Biochemist: Which protein is the target, and what are we starting from?

Structural biologist: A bacterial phosphoesterase, an enzyme class that cleaves phosphoester bonds; this sequence may be only one domain of it. The binder is a nanobody. Both chains are numbered sequentially, not by an antibody scheme.

Target sequence: MDEQDYTIGIISDTHGLLRPGVSTVFQDVDLIIHAGDIGSQSVLNELKSMSTVVAVRGNMDHEAWARGLPLTEVAEIGKSLVYVLHDVSRLDLEPSSSGFLAVINGHTHRPLIKKQNGVLYVNPGNSGPGSSNPTVALMHIKDGTLSARVETI

Starting nanobody: QVQLQESGGGLVQPGGSLRLSCAASGDFSSLDRVGWYRQAPGHQRELVAVKFKFRPDYYTESVKGRFTISRDNARKMVYLQMNSLKPEDTAVYYCNAANYWTAGIRHSDYSYWGQGTQVTVSS

Folding the sequences together gives this model.
């Protein structure tokens, strides 16, 4: 149990469109994290048909179906603790001192993976309509070590 | 299936205390994660506290040191002890429980929600 590896699909800013390539990239993931601006319930439901989904509310998720989506979420994946919010500029804690190994976010539509103070920050970029270079991210957890990469879809 | 019902809300003065209770029915022992969220009028729902099965409790920064989450499996109860209450703690508080991915086991359902209990902190 202590040595399990995990693959996490990370997607954001779908804005009501789930591109067909997402299902291929997320084919064998253990968990999907949606970092907000989902855009429609049908996107959320389609992701739930692929895997367990953790989702947060983005600034554009105004409709009644999104009312219960939290602004922030904490995910426990094996022994790794991950913080999820849409807009990282609104981060209200210090992730490393709070025990988080990763912060998953969106909002800027610009994919970014960086490590700061032992915390992996992942923005999967924009996967929605109107993007000329739509992206998602895959995050891997192996023996408690986190890594991620951006995938064009 | 699990059904959740909150109680213990009410009106309290700043600096006061309340203990919220969440009674569960059904297969409570299978739930890997229990937590509390809150939602003030005109605001988005926010995470307050999480009790994990195999790690220390999580609290959002604004409630650390003031709130304590606890769980009683024998009585099928989740509690939130709220001390040193402030007007900004005014909200509807929701109990949440889920089968959560811990140690690699996929669960069939992410979360169950209660109906909410109102907490009002005012002079």
């Amino acid at each position: 149990m202590d040595e399990q590896d995990y693959t996490i699909g990370i997607i954001s800013d779908t804005h009501g469109l789930l591109r067909p390539g997402v299902s291929t990239v997320f084919q064998d993931v253990d968990l999907i994290i949606h970092a907000g601006d989902i855009g429609s319930q049908s996107v959320l439901n389609e992701l739930k048909s692929m895997s367990t989904v953790v989702a947060v509310r983005g600034n554009m998720d105004h409709e009644a179906w999104a009312r219960g989506l939290p602004l922030t979420e904490v995910a426990e994946i094996g022994k790794s603790l991950v913080y999820v919010l849409h807009d990282v500029s609104r981060l209200d804690l210090e992730p490393s001192s709070s025990g988080f190994l990763a912060v998953i976010n969106g909002h800027t539509h610009r994919p970014l993976i960086k490590k700061q103070n032992g915390v992996l920050y992942v923005n999967p970029g924009n996967s929605g309509p109107g993007s000329s270079n739509p992206t998602v991210a895959l995050m891997h957890i192996k023996d408690g070590t986190l890594s991620a990469r951006v995938e064009t879809i | 299936q699990v059904q959740l019902q909150e109680s213990g809300g009410g009106l309290v003065q700043p600096g006061g205390s309340l203990r919220l209770s969440c009674a569960a029915s059904g297969d409570f022992s299978s739930l890997d994660r229990v937590g509390w969220y809150r939602q003030a009028p005109g605001h988005q729902r926010e995470l307050v506290a999480v009790k994990f099965k195999f790690r220390p409790d999580y609290y959002t920064e604004s409630v650390k040191g003031r709130f304590t989450i606890s769980r009683d499996n024998a009585r099928k109860m989740v509690y939130l002890q709220m001390n040193s209450l402030k007007p900004e703690d005014t909200a509807v508080y929701y109990c949440n429980a889920a089968n959560y991915w811990t140690a690699g086991i996929r669960h069939s359902d992410y979360s169950y929600w209660g109906q909410g209990t109102q907490v009002t902190v005012s002079s």

Biochemist: How far can I trust the structures and the verdicts?

Structural biologist: Both are computed, not measured: each call on binding is a prediction resting on a modelled interface, and whether any design really binds is unknown.

Biochemist: What does the site look like?

Structural biologist: It mixes greasy and charged surface. A strand running from Glu73 to Ile77 crosses it, with Leu81 and Phe100 nearby. Loops add Asp30, Thr52 and the stretch from Gly68 to Leu71. In the starting model, binder Arg33 forms a salt bridge with target Glu73, while framework residues Gln44 and Arg45 sit by the Arg57 and Leu71 side.

Biochemist: Take F52K with T102R. Phe52, in CDR2, packs against target Val74, Glu76 and Leu81; Thr102, in CDR3, has no steady contact. Would swapping the template for this mutant improve our predicted hit?

Structural biologist: No, the prediction is a large setback, and the template stays. The model finds no reliable placement for either new side chain. Lys52 probably suits Val74 and Leu81 poorly because it puts a charge where an aromatic ring was, but the two mutations aren't separated.

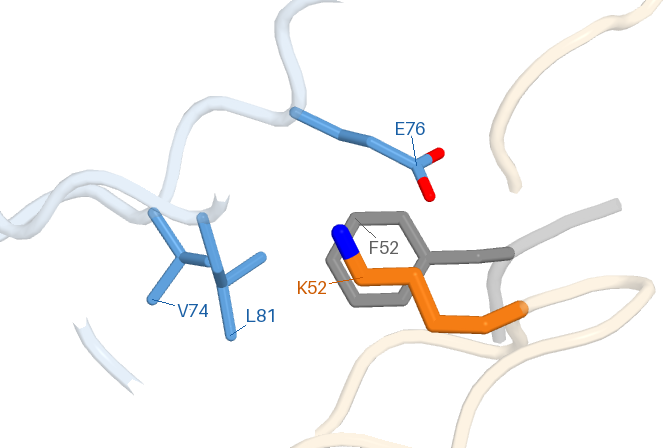
Close-up of F52K laid onto the earlier design's pose, with the old side chain gray, the new one orange and target residues Val74, Glu76 and Leu81 blue. Each close-up shows one of several predicted models, with close polar atoms joined by dashes; a bond that most other predictions lack is treated as absent in the text.

Biochemist: How does the triple mutant Y58G, Y100L, Y110S compare with the template in affinity? Tyr58 packs on target Val74, Leu93 and Phe100. Tyr110 packs on Val54 and hydrogen-bonds to Glu73, and Tyr100 only grazes Glu76.

Structural biologist: It is predicted to fall far short, so the template is kept. None of the three replacements is placed with confidence. Gly58 has no side chain to cover the greasy patch, a plausible part of the loss, though the blame can't be divided.

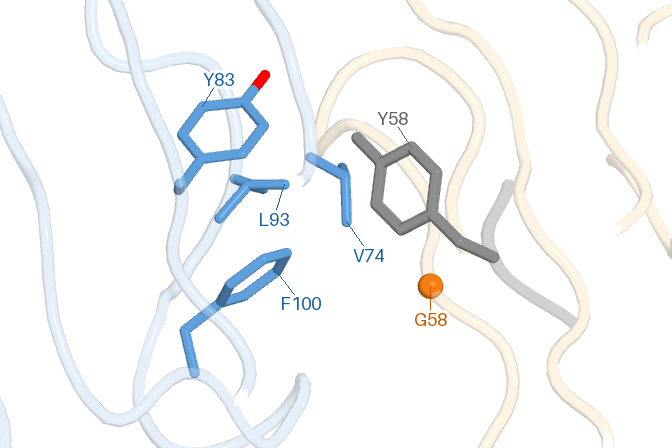
Close-up of Y58G, with target residues Val74, Tyr83, Leu93 and Phe100.

Biochemist: Might R55D, Y100N, Y110F be expected to bind more poorly? Arg55 packs on target Glu76 and Leu81, pairs with Glu76's charge and hydrogen-bonds to the backbone of Lys79. Tyr100 and Tyr110 are as you just heard.

Structural biologist: Yes, much poorer binding is expected, and the template doesn't change. The model can't settle the mutated residues. Asp55 would set a negative charge near Glu76, so repulsion is a likely contributor, but only one of three candidates.

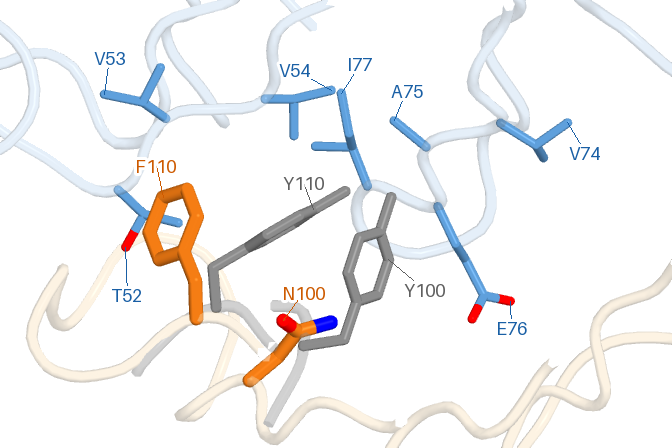
Close-up of Y110F and Y100N laid onto the earlier design's pose, with target residues Thr52, Val53, Val54, Val74, Ala75, Glu76 and Ile77.

Biochemist: Is predicted binding enhanced by F52R with Y110F? That changes Phe52, on Val74, Glu76 and Leu81, and Tyr110, on Val54 and Glu73.

Structural biologist: No, it is strongly diminished in the prediction, and we keep the template. Again there is no dependable pose. As with Lys, a charged Arg52 probably fits the greasy part of this patch badly, but Y110F travels with it.

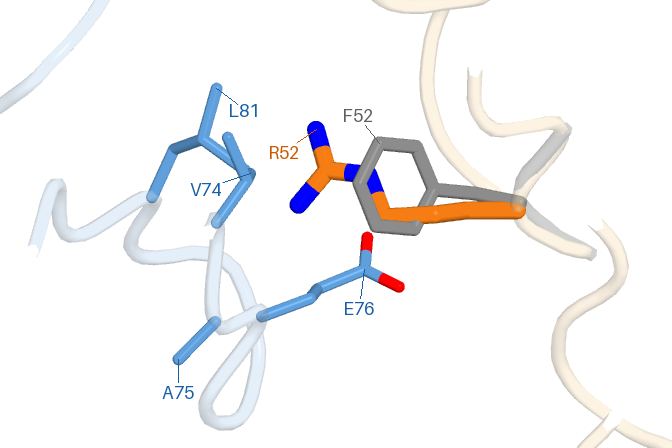
Close-up of F52R laid onto the earlier design's pose, with target residues Val74, Ala75, Glu76 and Leu81.

Biochemist: Characterise the binding outcome of Y100R alone. Tyr100 has only that slight touch on target Glu76.

Structural biologist: Improved binding, by prediction, so Y100R joins the template. Arg100 itself makes just a faint contact with Gly78, while its neighbour Trp101 now packs on Thr52. Those contacts don't fully explain the gain; a positive charge near Glu76 may help.

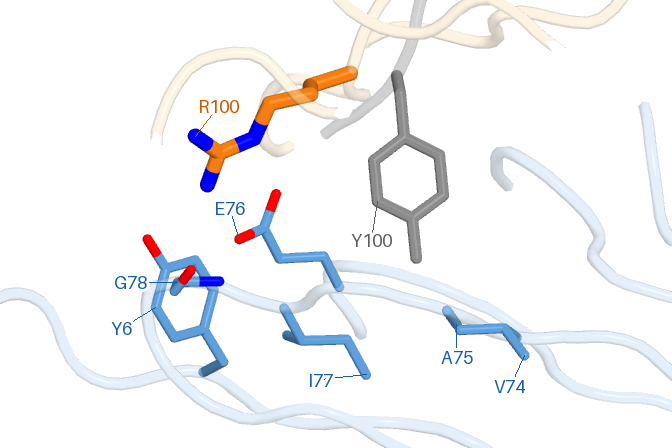
Close-up of Y100R, with target residues Tyr6, Val74, Ala75, Glu76, Ile77 and Gly78.

Biochemist: Would swapping this template for W101R with R106Q improve the predicted hit? Trp101 packs on target Tyr6, Asp30, Leu31, Thr52 and Ile77. Arg106 packs on Ser49 and Met50, and its side chain hydrogen-bonds to Ser49's backbone.

Structural biologist: No, it's a predicted setback, and the template holds. The pose shifts, and neither Arg101 nor Gln106 keeps a steady contact. Losing both sets of contacts plausibly accounts for the drop, without saying which matters more.

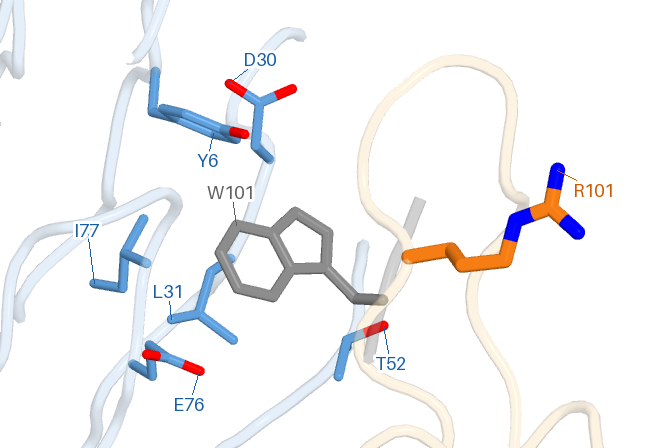
Close-up of W101R, with target residues Tyr6, Asp30, Leu31, Thr52, Glu76 and Ile77.

Biochemist: How does F52T, R106Y, S108I compare in affinity? Phe52 and Arg106 keep the contacts already described, and Ser108 lightly touches target Lys48.

Structural biologist: It falls well short of the template in the prediction and isn't carried forward. No new side chain gets a trustworthy position. Thr52 is smaller than Phe and has no ring, so it probably covers Val74 and Leu81 less well; the other two changes may also contribute.

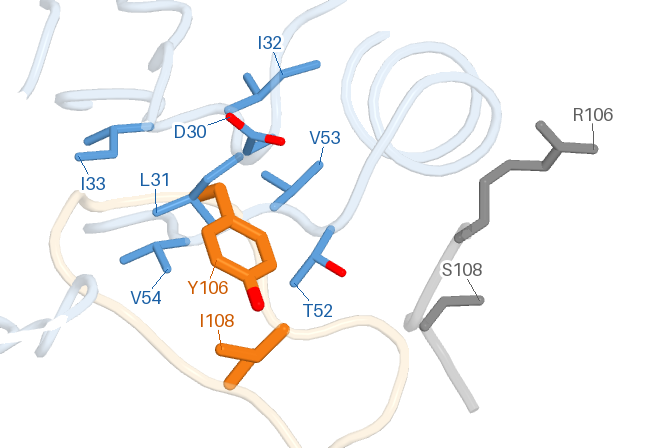
Close-up of R106Y and S108I laid onto the earlier design's pose, with target residues Asp30, Leu31, Ile32, Ile33, Thr52, Val53 and Val54.

Biochemist: Might S108R be expected to bind more poorly, given Ser108's light touch on Lys48?

Structural biologist: No, binding should be similar, so the template stays as it is. Arg108 merely brushes Thr52 instead. One marginal contact replaces another, which fits the flat prediction.

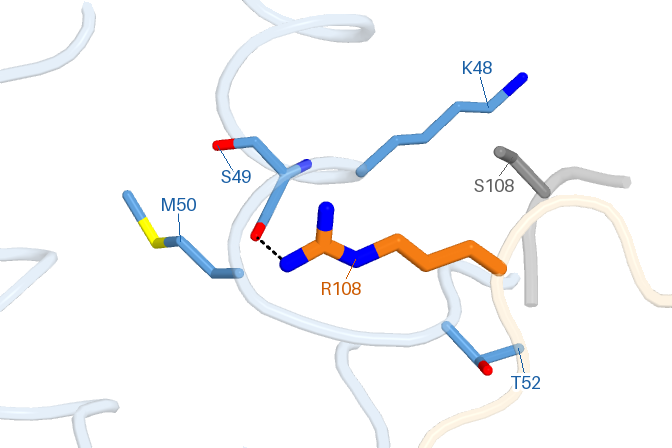
Close-up of S108R, with target residues Lys48, Ser49, Met50 and Thr52.

Biochemist: Is predicted binding enhanced by Y58D on its own? In this template, Tyr58 packs on target Val74 and Phe100.

Structural biologist: No, it is greatly diminished, and the mutant is dropped. The model loses confidence in the pose. With no other mutation present, the loss belongs to this position: a small, negatively charged side chain is likely a poor substitute for an aromatic one here.

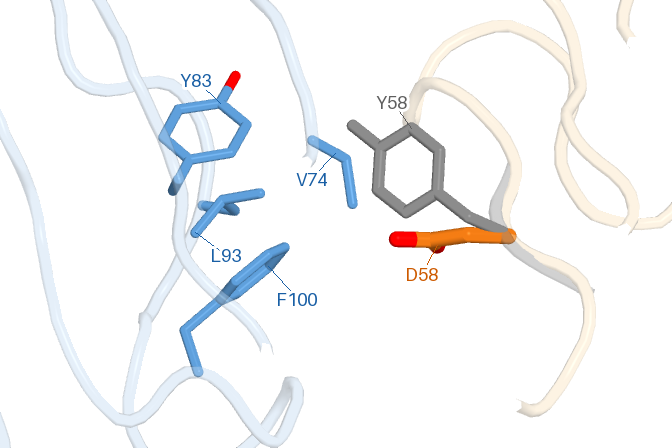
Close-up of Y58D laid onto the earlier design's pose, with target residues Val74, Tyr83, Leu93 and Phe100.

Biochemist: Characterise the binding outcome of R100L, W101L, R106M. Arg100 barely meets Gly78; Trp101 and Arg106 have the broader contacts we discussed.

Structural biologist: Impaired binding is predicted, and the template survives. Leu100 just brushes Thr52, while Leu101 and Met106 hold nothing steadily. Greasy character alone evidently doesn't preserve Trp101's contacts, perhaps because Leu is smaller, but the three effects can't be separated.

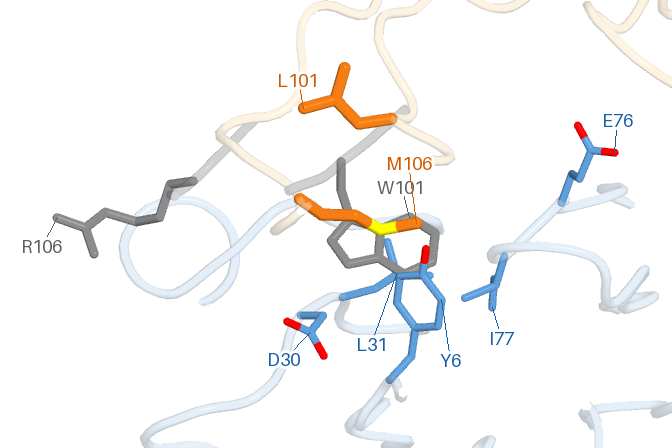
Close-up of W101L and R106M with the old binder laid onto the new pose, and target residues Tyr6, Asp30, Leu31, Glu76 and Ile77.

Biochemist: Would R33K with A103N improve the predicted hit? Arg33, in CDR1, forms the salt bridge with Glu73 and hydrogen-bonds to Val74's backbone. Ala103 barely reaches Asp30.

Structural biologist: No, it's a severe setback in the prediction, so the template remains. Neither residue is confidently placed. Lys33 keeps the positive charge, so charge alone may not be enough there, but A103N could share the blame.

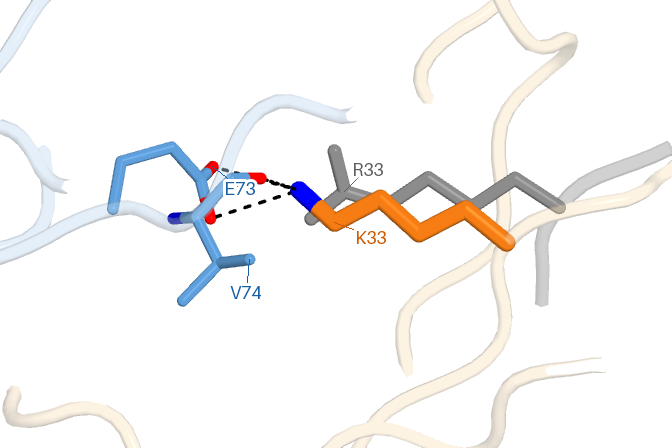
Close-up of R33K, with target residues Glu73 and Val74.

Biochemist: How does R55F, W101S, R106K compare in affinity? It alters Arg55's salt bridge with Glu76, Trp101's broad packing and Arg106's contacts with Ser49 and Met50.

Structural biologist: It is predicted to outperform the template and replaces it. Phe55 packs on Glu76, Lys79, Ser80 and Leu81. Ser101 has no steady contact, and Lys106 forms a backbone-to-backbone hydrogen bond with Thr52. Phe55's greasy ring probably suits Leu81, though the gain belongs to the trio.

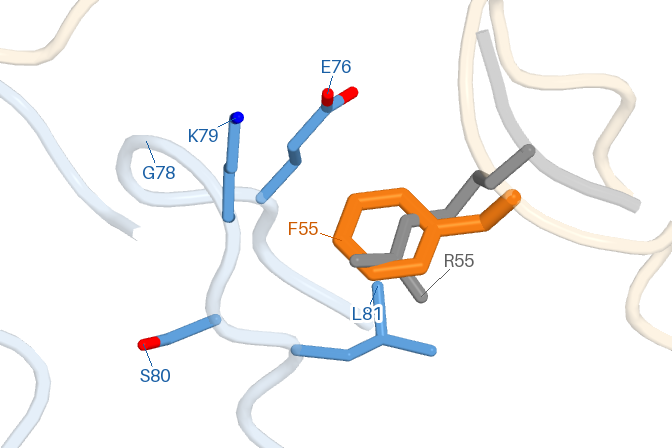
Close-up of R55F, with target residues Glu76, Gly78, Lys79, Ser80 and Leu81.

Biochemist: Might T102A with S108E be expected to bind more poorly? Neither Thr102 nor Ser108 has a steady contact in this template.

Structural biologist: No, it should bind better, and it becomes the template. Ala102 packs on Leu31 and pairs backbone to backbone with Glu76. His107 gains packing on Lys48 and Thr52, plus a side-chain hydrogen bond to Val53's backbone. Glu108 still touches nothing steadily. Small, nonpolar Ala102 plausibly suits Leu31, but the pair was changed together.

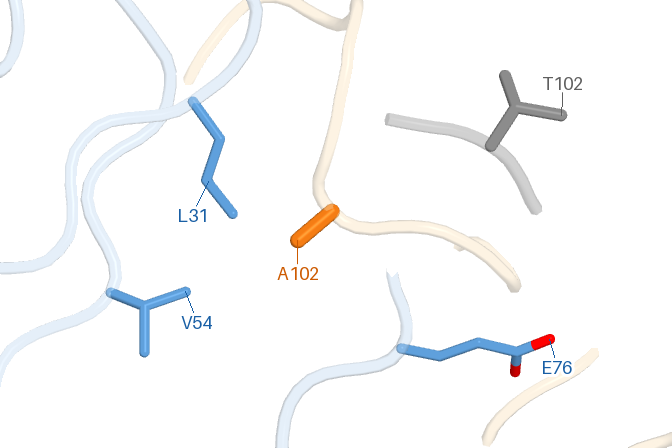
Close-up of T102A with the old binder laid onto the new pose, and target residues Leu31, Val54 and Glu76.

Biochemist: Is predicted binding enhanced by Y110G? Tyr110 now packs on Thr52.

Structural biologist: No, diminished, so the template is retained. Gly110 makes no steady contact. Ile105's backbone hydrogen bond to Thr52 disappears, as do His107's packing there and its bond to Val53; Glu61 packing on Leu93 is the only gain. Removing the aromatic side chain probably costs support around Thr52.

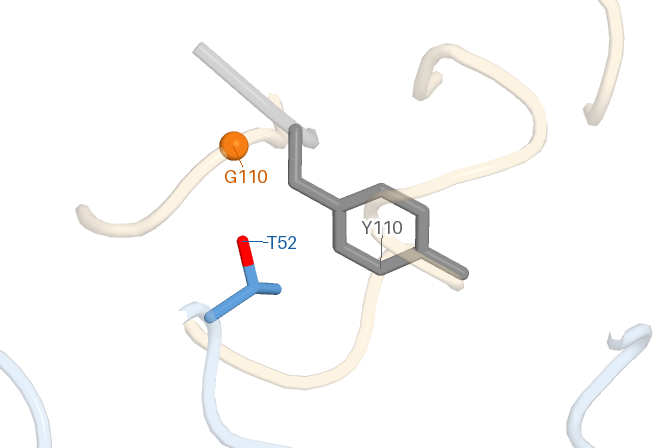
Close-up of Y110G, with target residue Thr52.

Biochemist: Characterise the binding outcome of F55L, Y58D, R100N. Phe55 packs on Glu76, Lys79 and Leu81, and Tyr58 on Val74 and Phe100. Arg100 now packs on Glu76, forms a salt bridge with it and hydrogen-bonds to Gly78's backbone.

Structural biologist: Severely impaired binding is predicted, and the template is unchanged. No confident placement emerges. Y58D was already very damaging alone, so it probably weighs heavily here; F55L and R100N can't be judged from this.

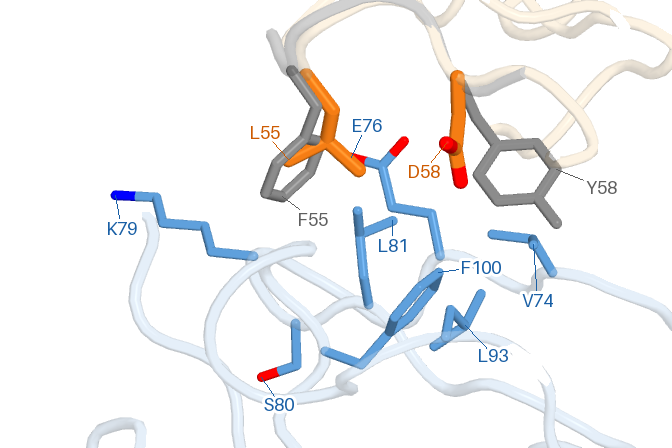
Close-up of F55L and Y58D laid onto the earlier design's pose, with target residues Val74, Glu76, Lys79, Ser80, Leu81, Leu93 and Phe100.

Biochemist: Would S101T improve the predicted hit? Ser101's side chain now hydrogen-bonds to the backbones of Glu76 and Gly78.

Structural biologist: No, it's a lateral change, and the template keeps Ser101. Thr101 retains the bond to Glu76's backbone but not the one to Gly78. Both residues carry a hydroxyl, which may be why they score alike.

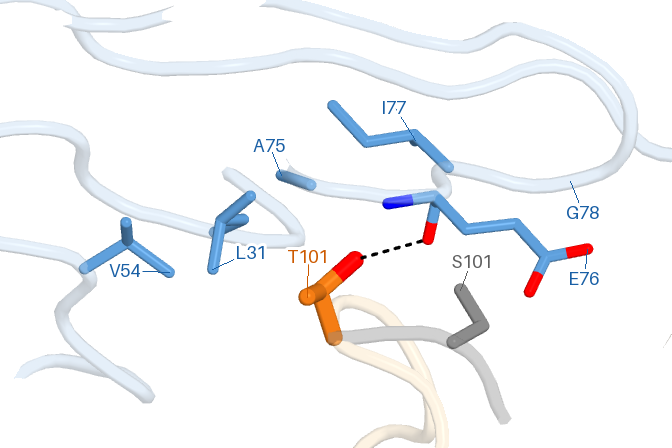
Close-up of S101T, with target residues Leu31, Val54, Ala75, Glu76, Ile77 and Gly78.

Biochemist: How does Y58S compare in affinity, with Tyr58 on Val74 and Phe100?

Structural biologist: It falls far short in the prediction and is rejected. Ser58 only grazes Ser98 and Phe100. Gln39 loses its hydrogen bond to Arg67's backbone, and Leu47 its packing on Glu73 and Val74, while Glu61 gains a backbone pairing with Asp92. Small, polar Ser probably can't replace Tyr's aromatic bulk.

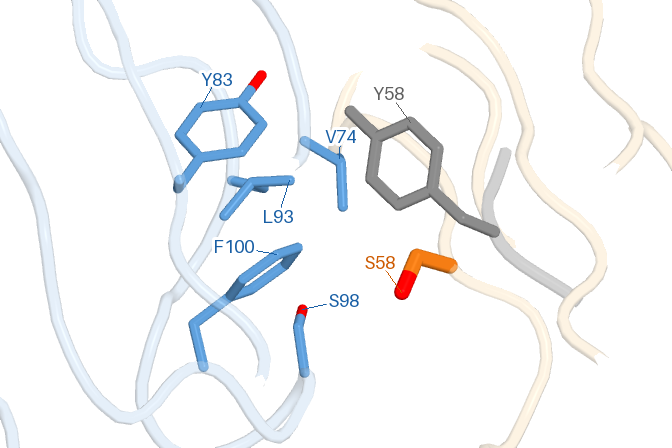
Close-up of Y58S, with target residues Val74, Tyr83, Leu93, Ser98 and Phe100.

Biochemist: Might A102Q be expected to bind more poorly? Ala102 packs on Leu31 and pairs with Glu76's backbone.

Structural biologist: Yes, poorer binding is expected, so Ala102 stays. Gln102 has no steady contact. Arg100 loses its bond to Gly78's backbone, and His107 its packing on Lys48 and bond to Val53's backbone. The larger, polar side chain is probably less suited to this spot.

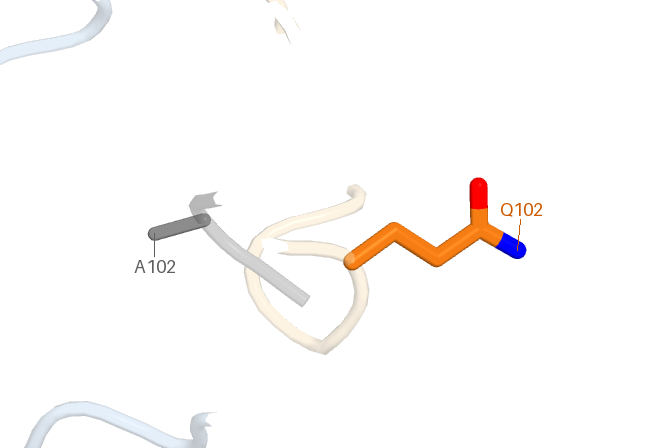
Close-up of A102Q with the old binder laid onto the new pose; no target residue is close enough to be drawn.

Biochemist: Which design is the overall best, then?

Structural biologist: The template carrying Y100R, R55F, W101S, R106K, T102A and S108E. It is predicted to bind far better than the starting nanobody, with a confident modelled interface.

Final nanobody: QVQLQESGGGLVQPGGSLRLSCAASGDFSSLDRVGWYRQAPGHQRELVAVKFKFFPDYYTESVKGRFTISRDNARKMVYLQMNSLKPEDTAVYYCNAANRSAAGIKHEDYSYWGQGTQVTVSS

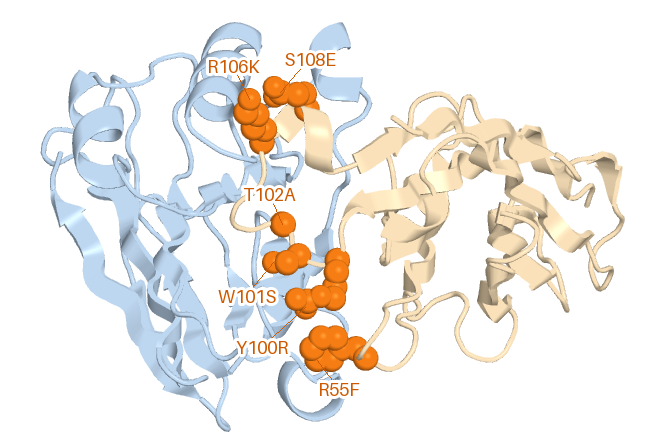
The whole final complex, with the target pale blue, the binder pale orange and the side chains that differ from the start shown as orange spheres.

Biochemist: What does this target want from a binder?

Structural biologist: The predictions favor an aromatic anchor at 58 above all: Asp and Ser each fail badly alone against Val74 and Phe100. They also favor Phe at 52, where Lys, Arg and Thr all sit in much weaker mutants, though never alone. Phe55 suits the Glu76 to Leu81 patch in the best design, but its own share is unproven.

Keep Arg33 facing Glu73; Lys appears only in a failed pair, so that advice is tentative. Arg100 beats Tyr on its own and ends up paired with Glu76. At 101, a small hydroxyl residue, Ser or Thr, works in the final setting. At 102, small Ala is favored over Gln. Tyr110 is worth keeping beside Thr52, since Gly weakens the prediction.

Position 108 looks tolerant: Arg changes little, and Glu makes no steady contact. Above all, avoid small or charged replacements at 58, and be wary of charge at 52.